Our target is a DUF2914 domain-containing protein from a Gammaproteobacteria bacterium.

Here is its sequence: MKRHLQRIRIGTLALLTTLIFAAPLTAGAEPAATDSETYTPRGSVARTAFTTAIEDREPVDNLVQVPNSIGRIYFFSDLRGLDGEIVTHRWEYNGQVMAEVKFRVGSGPRWRVYSSKNLLPEWTGKWTVVVLDEAGWPLKASMFEYFDADQDSLPTHQ

And here is the starting minibinder: QSEEFERKFQEFLRFFRKYQERYKGGKSSPPFLRKAEEKFDEMREIMYKKNGTPEGRREFLELMRQTGFLLPARQ

Structure prediction before any mutation:
């Protein structure tokens, strides 16, 4: 019933057949104006951070764990190569999309954006923000653990 | 799928499963979560560079959903 991860993606060691010119003549390599759904993401995310604050357009820290005594957390991302596109921060928790924040990326060598989420103390567990390009491809997935602060018992590791 | 991808996927699984096991036991494991994120980034780069087709994207996303790293499967 639950053997989802046992499936090794094949095609791995059968790689030898690639020398049969899977893409010999420029035909398959570039989306040579072939319309149909061929897409290669152009942009990237250079940095991300979950942080308690943004100061001078930069995150002040970079948390992987957030105690539930903190009621708002920010997600920062530093975007490259996405000029003019709409980029989305999609906040996910417990199988649900909790928020989507969209940004139109301007021009420049870099474009920094951030969003935030107010959190209920009972929303403990793994939170994910997926950074999506305009085509909906995930450029980055970043996570933090929202935890019930048990008398400040968690280790301090940064 | 390349041999490089499969190796990265196994490394990803090792780190993410360690994170999941510790979380289930009530423990925080930030280093394992961070390492799983790094392997996700490496796999994403391999998939987009070598197989940027919509089918390749769908397969990669479905694989990540099956692991629970992205949105979990519906009950």
């Amino acid at each position: 019933m639950k053997r989802h991860l046992q499936r090794i993606r094949i095609g791995t060691l059968a790689l030898l057949t690639t020398l049969i010119f899977a893409a010999p003549l420029t035909a398959g390599a570039e989306p040579a104006a072939t319309d149909s759904e061929t897409y290669t993401p152009r942009g990237s995310v250079a940095r991300t951070a979950f942080t308690t604050a943004i100061e001078d357009r930069e995150p002040v820290d970079n948390l992987v764990q957030v105690p539930n005594s903190i009621g708002r957390i920010y997600f920062f991302s530093d975007l490259r190569g996405l000029d003019g596109e709409i980029v989305t921060h999609r906040w996910e928790y417990n199988g649900q999309v909790m928020a989507e924040v969209k940004f139109r990326v301007g021009s420049g060598p870099r474009w920094r954006v951030y969003s935030s989420k107010n959190l209920l103390p009972e929303w403990t567990g793994k939170w994910t923000v997926v950074v999506l390009d305009e085509a909906g491809w995930p450029l980055k997935a970043s996570m933090f653990e929202y935890f019930d602060a048990d008398q400040d018992s968690l280790p301090t590791h940064q | 799928q390349s041999e490089e991808f499969e190796r990265k996927f196994q490394e990803f699984l090792r780190f993410f499963r360690k994170y999941q096991e510790r979380y289930k036991g009530g423990k925080s494991s930030p280093p394992f979560l961070r390492k799983a994120e790094e392997k996700f980034d490496e796999m994403r780069e391999i998939m987009y560079k070598k197989n940027g087709t919509p089918e390749g994207r769908r397969e990669f996303l479905e694989l990540m959903r099956q692991t629970g790293f992205l949105l979990p499967a519906r009950q």

Every structure and effect we discuss is predicted by computer, not measured.

## Round 1

We begin with Lys27Arg/Tyr48Arg/Arg74Lys in the binder. Tyr48 rests on target Pro41 and Trp137 and hydrogen-bonds to the Pro138 backbone; the other two only graze the target.

The change increases predicted affinity, making this variant our incumbent, the design we build on. Arg48 keeps only the Trp137 contact, while binder Tyr23 gains a hydrogen bond to target Gly125. These contacts don't clearly explain the gain.

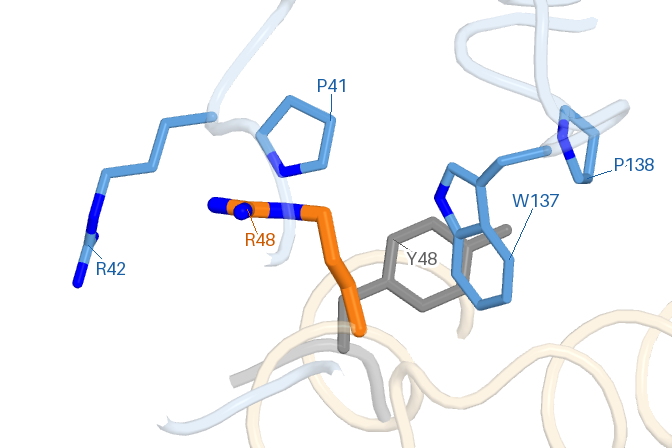
Tyr48Arg, old side chain gray and new orange, with target Pro41, Arg42, Trp137 and Pro138 in blue. Each close-up shows one of several predicted models, with close polar atoms joined by dashes; some don't hold up in repeat predictions, and the text doesn't count them.

## Round 2

Next comes Arg27Lys/Arg44Ser. Binder Arg27 has no lasting contact; Arg44, on helix 2, touches target Trp137 and Leu139, bonding to the latter's backbone.

Compared with the incumbent, the pair is predicted to enhance affinity greatly, and we keep it. Ser44 hydrogen-bonds to the target's Pro138 backbone. The binder shifts, perhaps because a shorter side chain lets the helix settle closer.

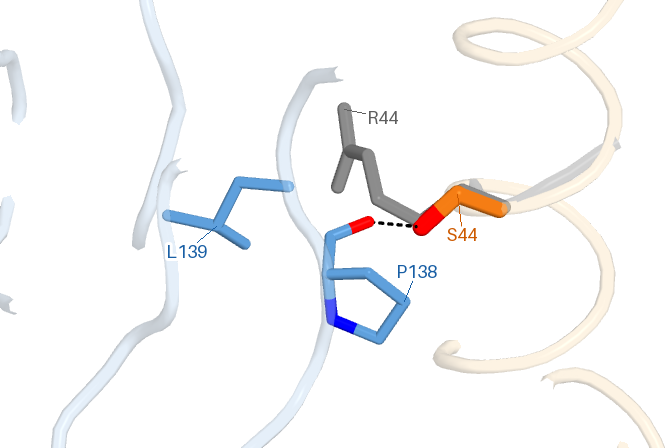
Arg44Ser by target Pro138 and Leu139, the old binder superimposed on the new pose.

## Round 3

Now take Tyr19Asn/Arg34Met. Binder Tyr19, on helix 1, hydrogen-bonds to target Glu145; Arg34, on helix 2, touches target Val64 and bonds to the Met143 backbone.

This variant is expected to lose much affinity. Neither new residue holds a contact, probably because asparagine is too short and methionine's side chain cannot donate a hydrogen bond.

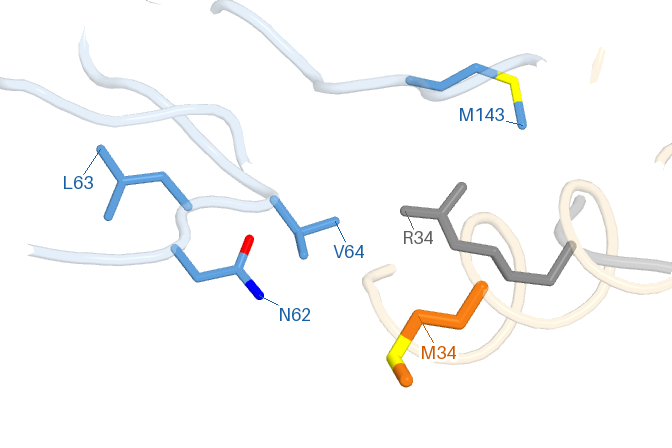
Arg34Met by target Val64 and Met143.

## Round 4

In Phe40Val/Met47Val/Asn51Gln, binder Phe40 starts out against target Pro138, Lys140 and Ala141. Met47 leans on target Trp137, which Asn51 just brushes.

The prediction: strongly affinity-reducing. No reliable binding arrangement emerges. Valine may be too small for these patches and suits helices poorly, but we cannot single out one replacement.

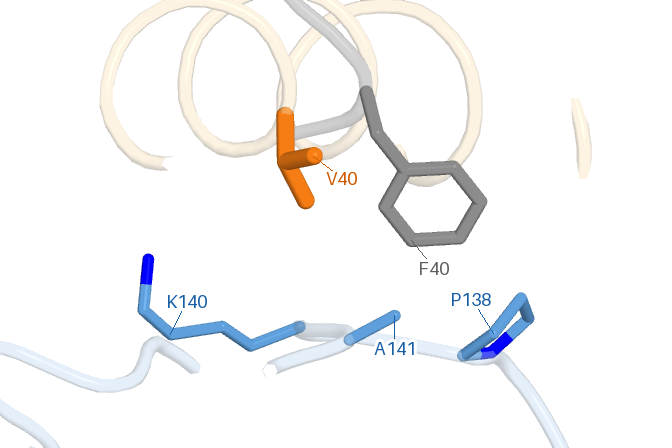
Phe40Val overlaid on the earlier pose, by target Pro138, Lys140 and Ala141.

## Round 5

Met47Ser/Glu55Ile again changes the methionine on target Trp137, along with a helix 3 glutamate that has no steady partner.

The change sharply decreases predicted affinity, and the binder's placement becomes uncertain. Both variants that shorten Met47 fare badly, suggesting its long, nonpolar side chain matters against the tryptophan, though neither isolates it.

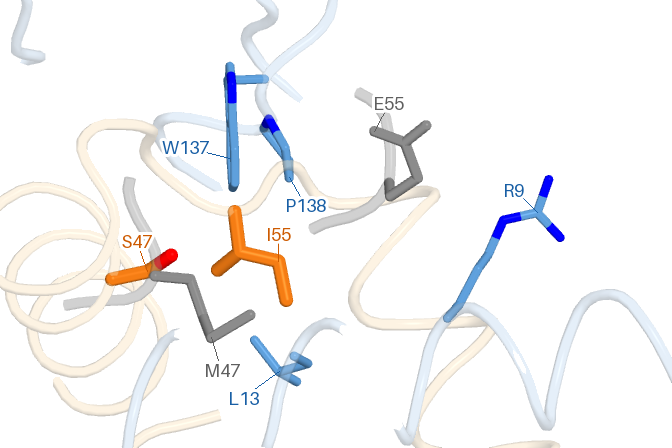
Met47Ser/Glu55Ile overlaid on the earlier pose, with target Arg9, Leu13, Trp137 and Pro138.

## Round 6

Gln1Met/Arg34Asp alters the binder's free first residue and the arginine contacting target Val64 and Met143.

Against the incumbent, it is predicted to reduce affinity greatly. Met1 stays free, and Asp34 merely skims Val64. The likely cost is arginine's reach and its hydrogen bond to the target backbone.

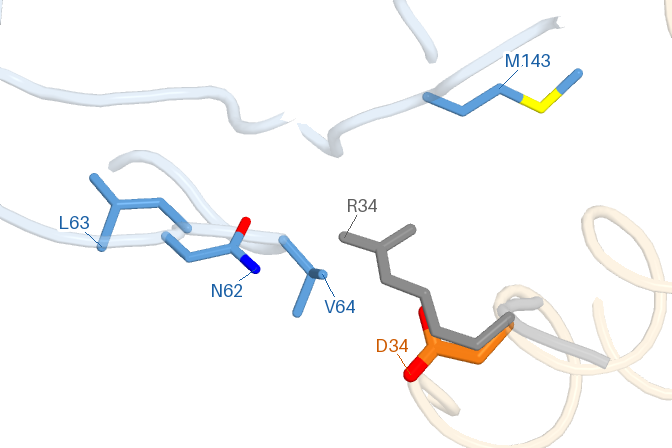
Arg34Asp by target Val64 and Met143.

## Round 7

Consider Tyr23Val/Pro30Phe/Phe60Trp, one replacement per helix. The original residues touch target Glu145, Val64 and Pro138, respectively.

The variant is expected to lose substantial affinity. Both new aromatics keep their partners, and Trp60 adds target Trp137, but Val23 hardly reaches Glu145. Losing tyrosine's ring, or accommodating extra bulk, may unsettle the fit.

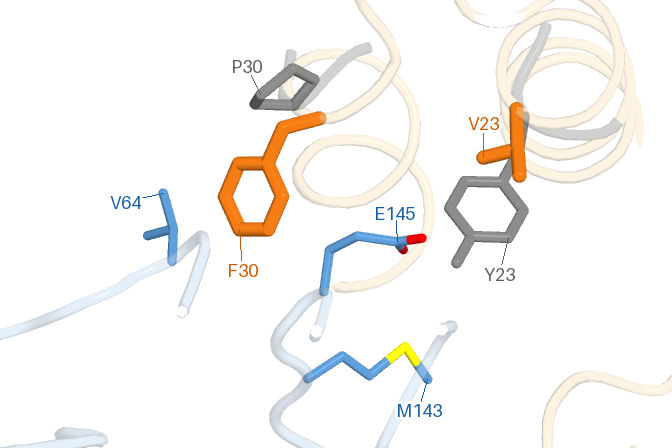
Pro30Phe/Tyr23Val by target Val64, Met143 and Glu145, the old binder superimposed on the new pose.

## Round 8

On to Glu37Ala/Ser44Glu/Glu55Met. Binder Glu37 touches target Ser142 and bonds to the Met143 backbone, Ser44 bonds to target Pro138, and Glu55 is unengaged.

The computed verdict: strongly affinity-reducing. We have no trustworthy pose, but alanine cannot make glutamate's hydrogen bonds, and glutamate may be too large at position 44.

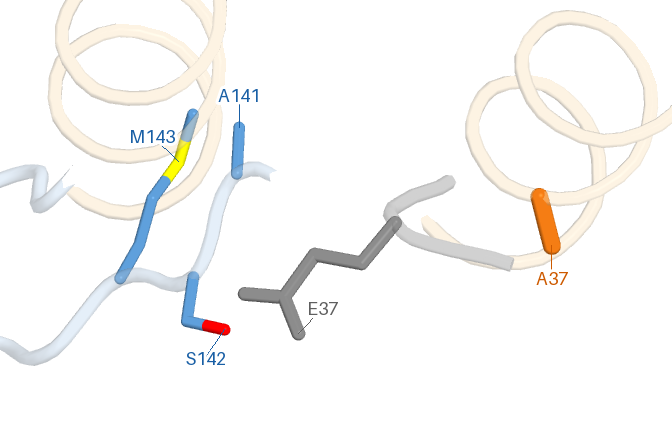
Glu37Ala overlaid on the earlier pose, by target Ala141, Ser142 and Met143.

## Round 9

Tyr19Ala/Leu71Val/Lys74Phe changes the tyrosine bonded to target Glu145 and two residues in the binder's tail. Leu71 lies against target Glu92, Gly95 and Gln96; Lys74 is free.

The change decreases predicted affinity. Val71 keeps those contacts and adds target Val97, while Ala19 and Phe74 hold none. Losing the tyrosine plausibly contributes, as may the loss of binder Arg34's bond to target Met143.

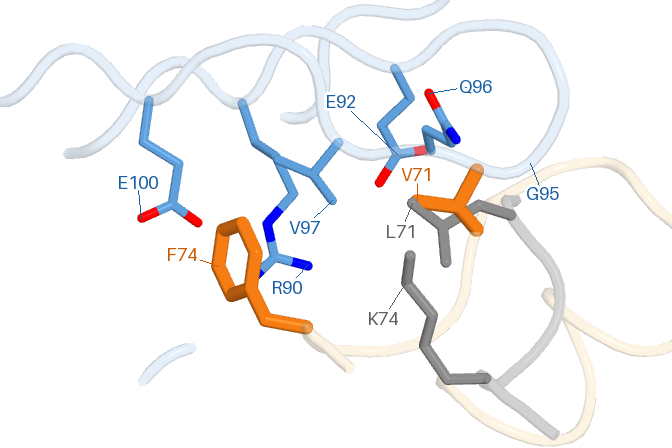
Leu71Val/Lys74Phe with target Glu92, Gly95, Gln96 and Val97.

## Round 10

Back on helix 2, we have Pro30Ser/Glu37Met. The proline touches target Val64; the glutamate engages target Ser142 and the Met143 backbone.

Relative to the incumbent, this is predicted to reduce affinity sharply. Ser30 adds target Gln65 and Met37 still packs, but binder positions 34 and 37 both lose their bonds to Met143. Packing apparently cannot substitute for hydrogen bonds to this strand.

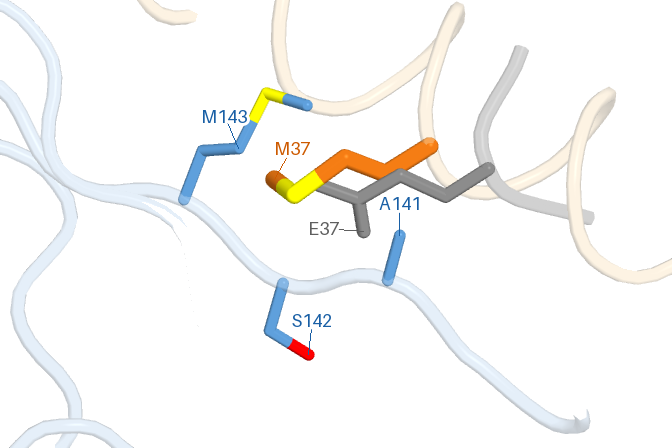
Glu37Met by target Ala141, Ser142 and Met143.

## Round 11

Phe69Asp/Leu71Met takes us to the tail, where Phe69 covers target Met143 and Leu71 meets target Glu92, Gly95 and Gln96.

This variant is expected to lose a great deal of affinity, and it cannot be placed confidently. Putting a charge against nonpolar methionine is a plausible cause.

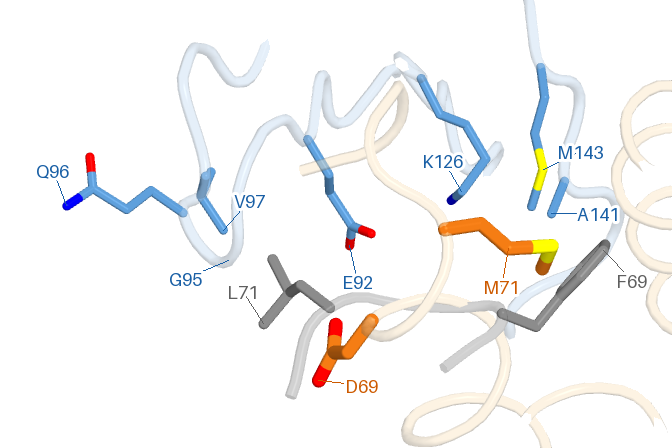
Phe69Asp/Leu71Met overlaid on the earlier pose, with target Glu92, Gly95 and Met143.

## Round 12

With Pro30Arg/Leu61Phe, we change the proline on target Val64 and a helix 3 leucine on target Pro138.

The prediction: affinity-enhancing, so this becomes the incumbent. Arg30 retains Val64 and hydrogen-bonds to the target's Asn62 backbone, while Phe61 sits on Pro138. Either the new bond or the aromatic ring against proline could help. Binder Ser28 loses its bonds to target Gln65 and Glu145, so those seem dispensable.

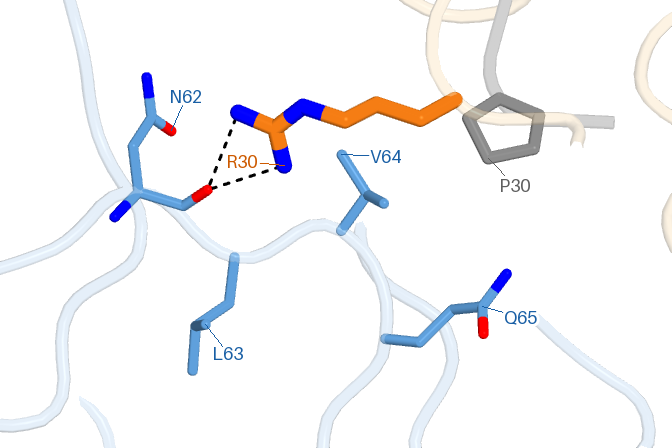
Pro30Arg by target Asn62, Leu63, Val64 and Gln65.

## Round 13

Next is Tyr19Leu/Tyr23His/Arg57Lys. Binder Tyr19 now touches target Met143, and Tyr23 touches target Gln65 and Glu145. Arg57, on helix 3, lies along target Gly136 and Trp137 and bonds to the Ala135 backbone.

The change greatly decreases predicted affinity. His23 loses Gln65 and binder Ser44 loses a backbone bond to Trp137, yet most contacts survive, leaving the size of the drop unexplained.

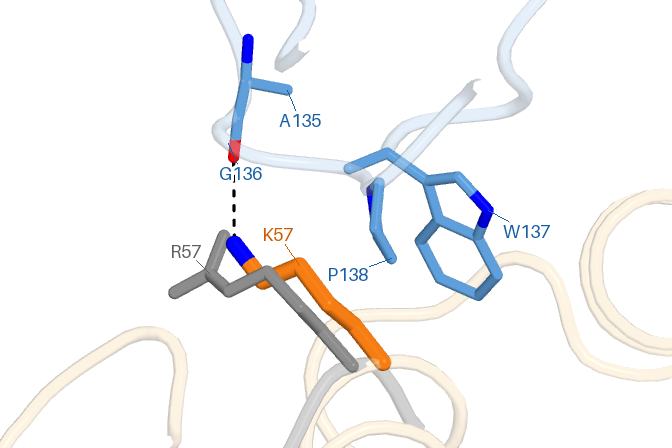
Arg57Lys by target Ala135, Gly136 and Trp137.

## Round 14

Ser28Tyr/Leu71Thr involves two binder loop residues. The serine grazes target Gln158; the leucine contacts target Glu92 and Gly95.

Compared with the incumbent, predicted affinity falls steeply. Thr71 keeps its partners and Tyr28 reaches target Lys126, but the same Gln65 contact and Trp137 bond disappear as last round. Perhaps the bulky tyrosine displaces the binder.

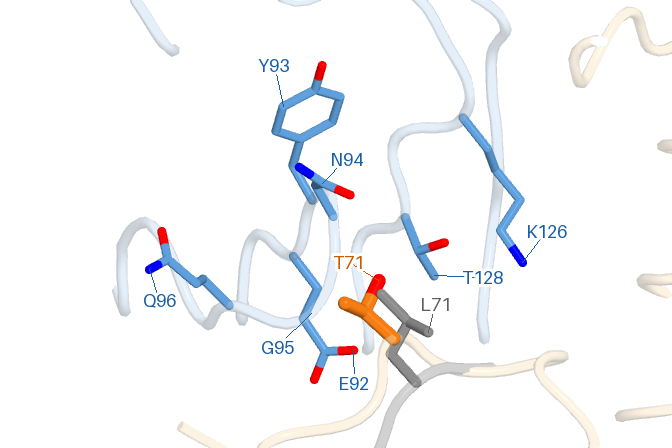
Leu71Thr by target Glu92, Gly95 and Lys126.

## Round 15

Now consider Glu6Lys/Asp41Ala/Ala73Leu. Of these binder residues, only Asp41 on helix 2 holds a contact, a salt bridge with target Lys140.

The variant is expected to gain affinity, and we carry it forward. Ala41 still touches Lys140, Lys6 is free, and Leu73 reaches target Glu92, Gly95 and Val97. The tail's new packing, with new hydrogen bonds to target Leu63 and Gln158, may outweigh the lost bridge.

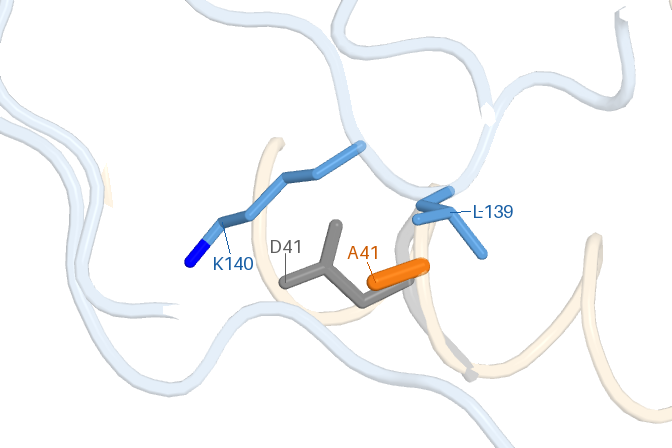
Asp41Ala by target Leu139 and Lys140, the old binder superimposed on the new pose.

## Round 16

Before Arg30Leu/Leu71Phe, binder Arg30 touches target Val64 and bonds to Asn62 and Gln158, while Leu71 rests on target Lys126.

The computed verdict: affinity-reducing. Phe71 spreads across target Glu92 through Gly95, but Leu30 keeps only Val64. The extra packing probably fails to repay the lost hydrogen bonds.

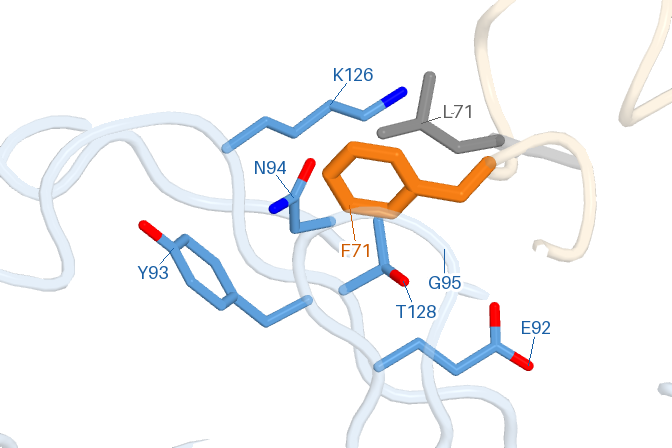
Leu71Phe by target Glu92 through Gly95 and Lys126.

## Round 17

Phe5Tyr/Lys6Leu/Arg57Asp changes two helix 1 residues outside the interface and the arginine spanning target Ala135 through Pro138.

The change decreases predicted affinity drastically, leaving no dependable pose. Short, negative aspartate probably cannot reproduce arginine's packing or its bond to the target backbone, though the helix 1 replacements may contribute.

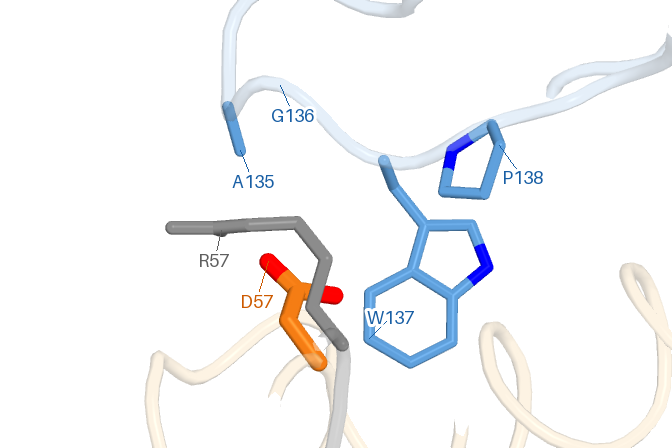
Arg57Asp overlaid on the earlier pose, by target Ala135 through Pro138.

## What the target wants

The best design comes from round 15, with predicted affinity far above the start. It carries Glu6Lys/Pro30Arg/Asp41Ala/Arg44Ser/Tyr48Arg/Leu61Phe/Ala73Leu/Arg74Lys.

Here is its sequence: QSEEFKRKFQEFLRFFRKYQERYKGGKSSRPFLRKAEEKFAEMSEIMRKKNGTPEGRREFFELMRQTGFLLPLKQ

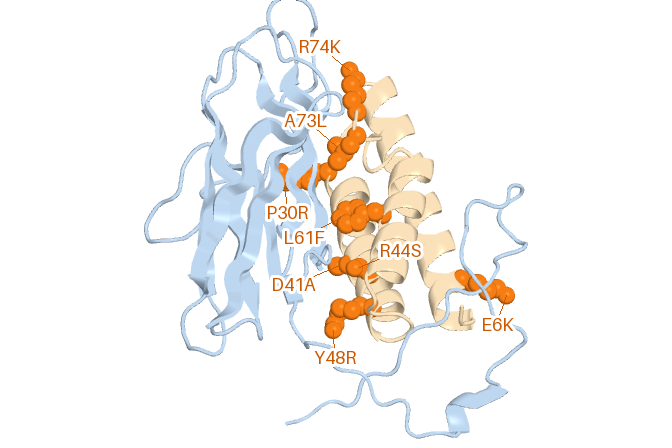
The final complex, target pale blue and binder pale orange, with side chains that differ from the start as orange spheres.

So what do the predictions favor? Since replacements come in groups, we have to infer. Around target Trp137 through Ala141, they favor large nonpolar binder residues, Phe40, Met47, Phe60 and Phe61, alongside a small, hydrogen-bonding Ser44 and a long Arg57.

They also favor side chains that reach the target's backbone: binder Arg30 and Arg34 toward target Asn62 and Leu63, and binder Glu37 toward target Met143. Tyrosines at binder positions 19 and 23 suit the surface around target Met143 and Glu145, while Phe69 and Leu73 give the binder's tail nonpolar packing.

The salt bridge from binder position 41 appears optional. What the predictions discourage is shrinking those tyrosines, Phe40 or Met47, trading the backbone-binding side chains for nonpolar ones, and placing acids at binder positions 34, 44, 57 or 69.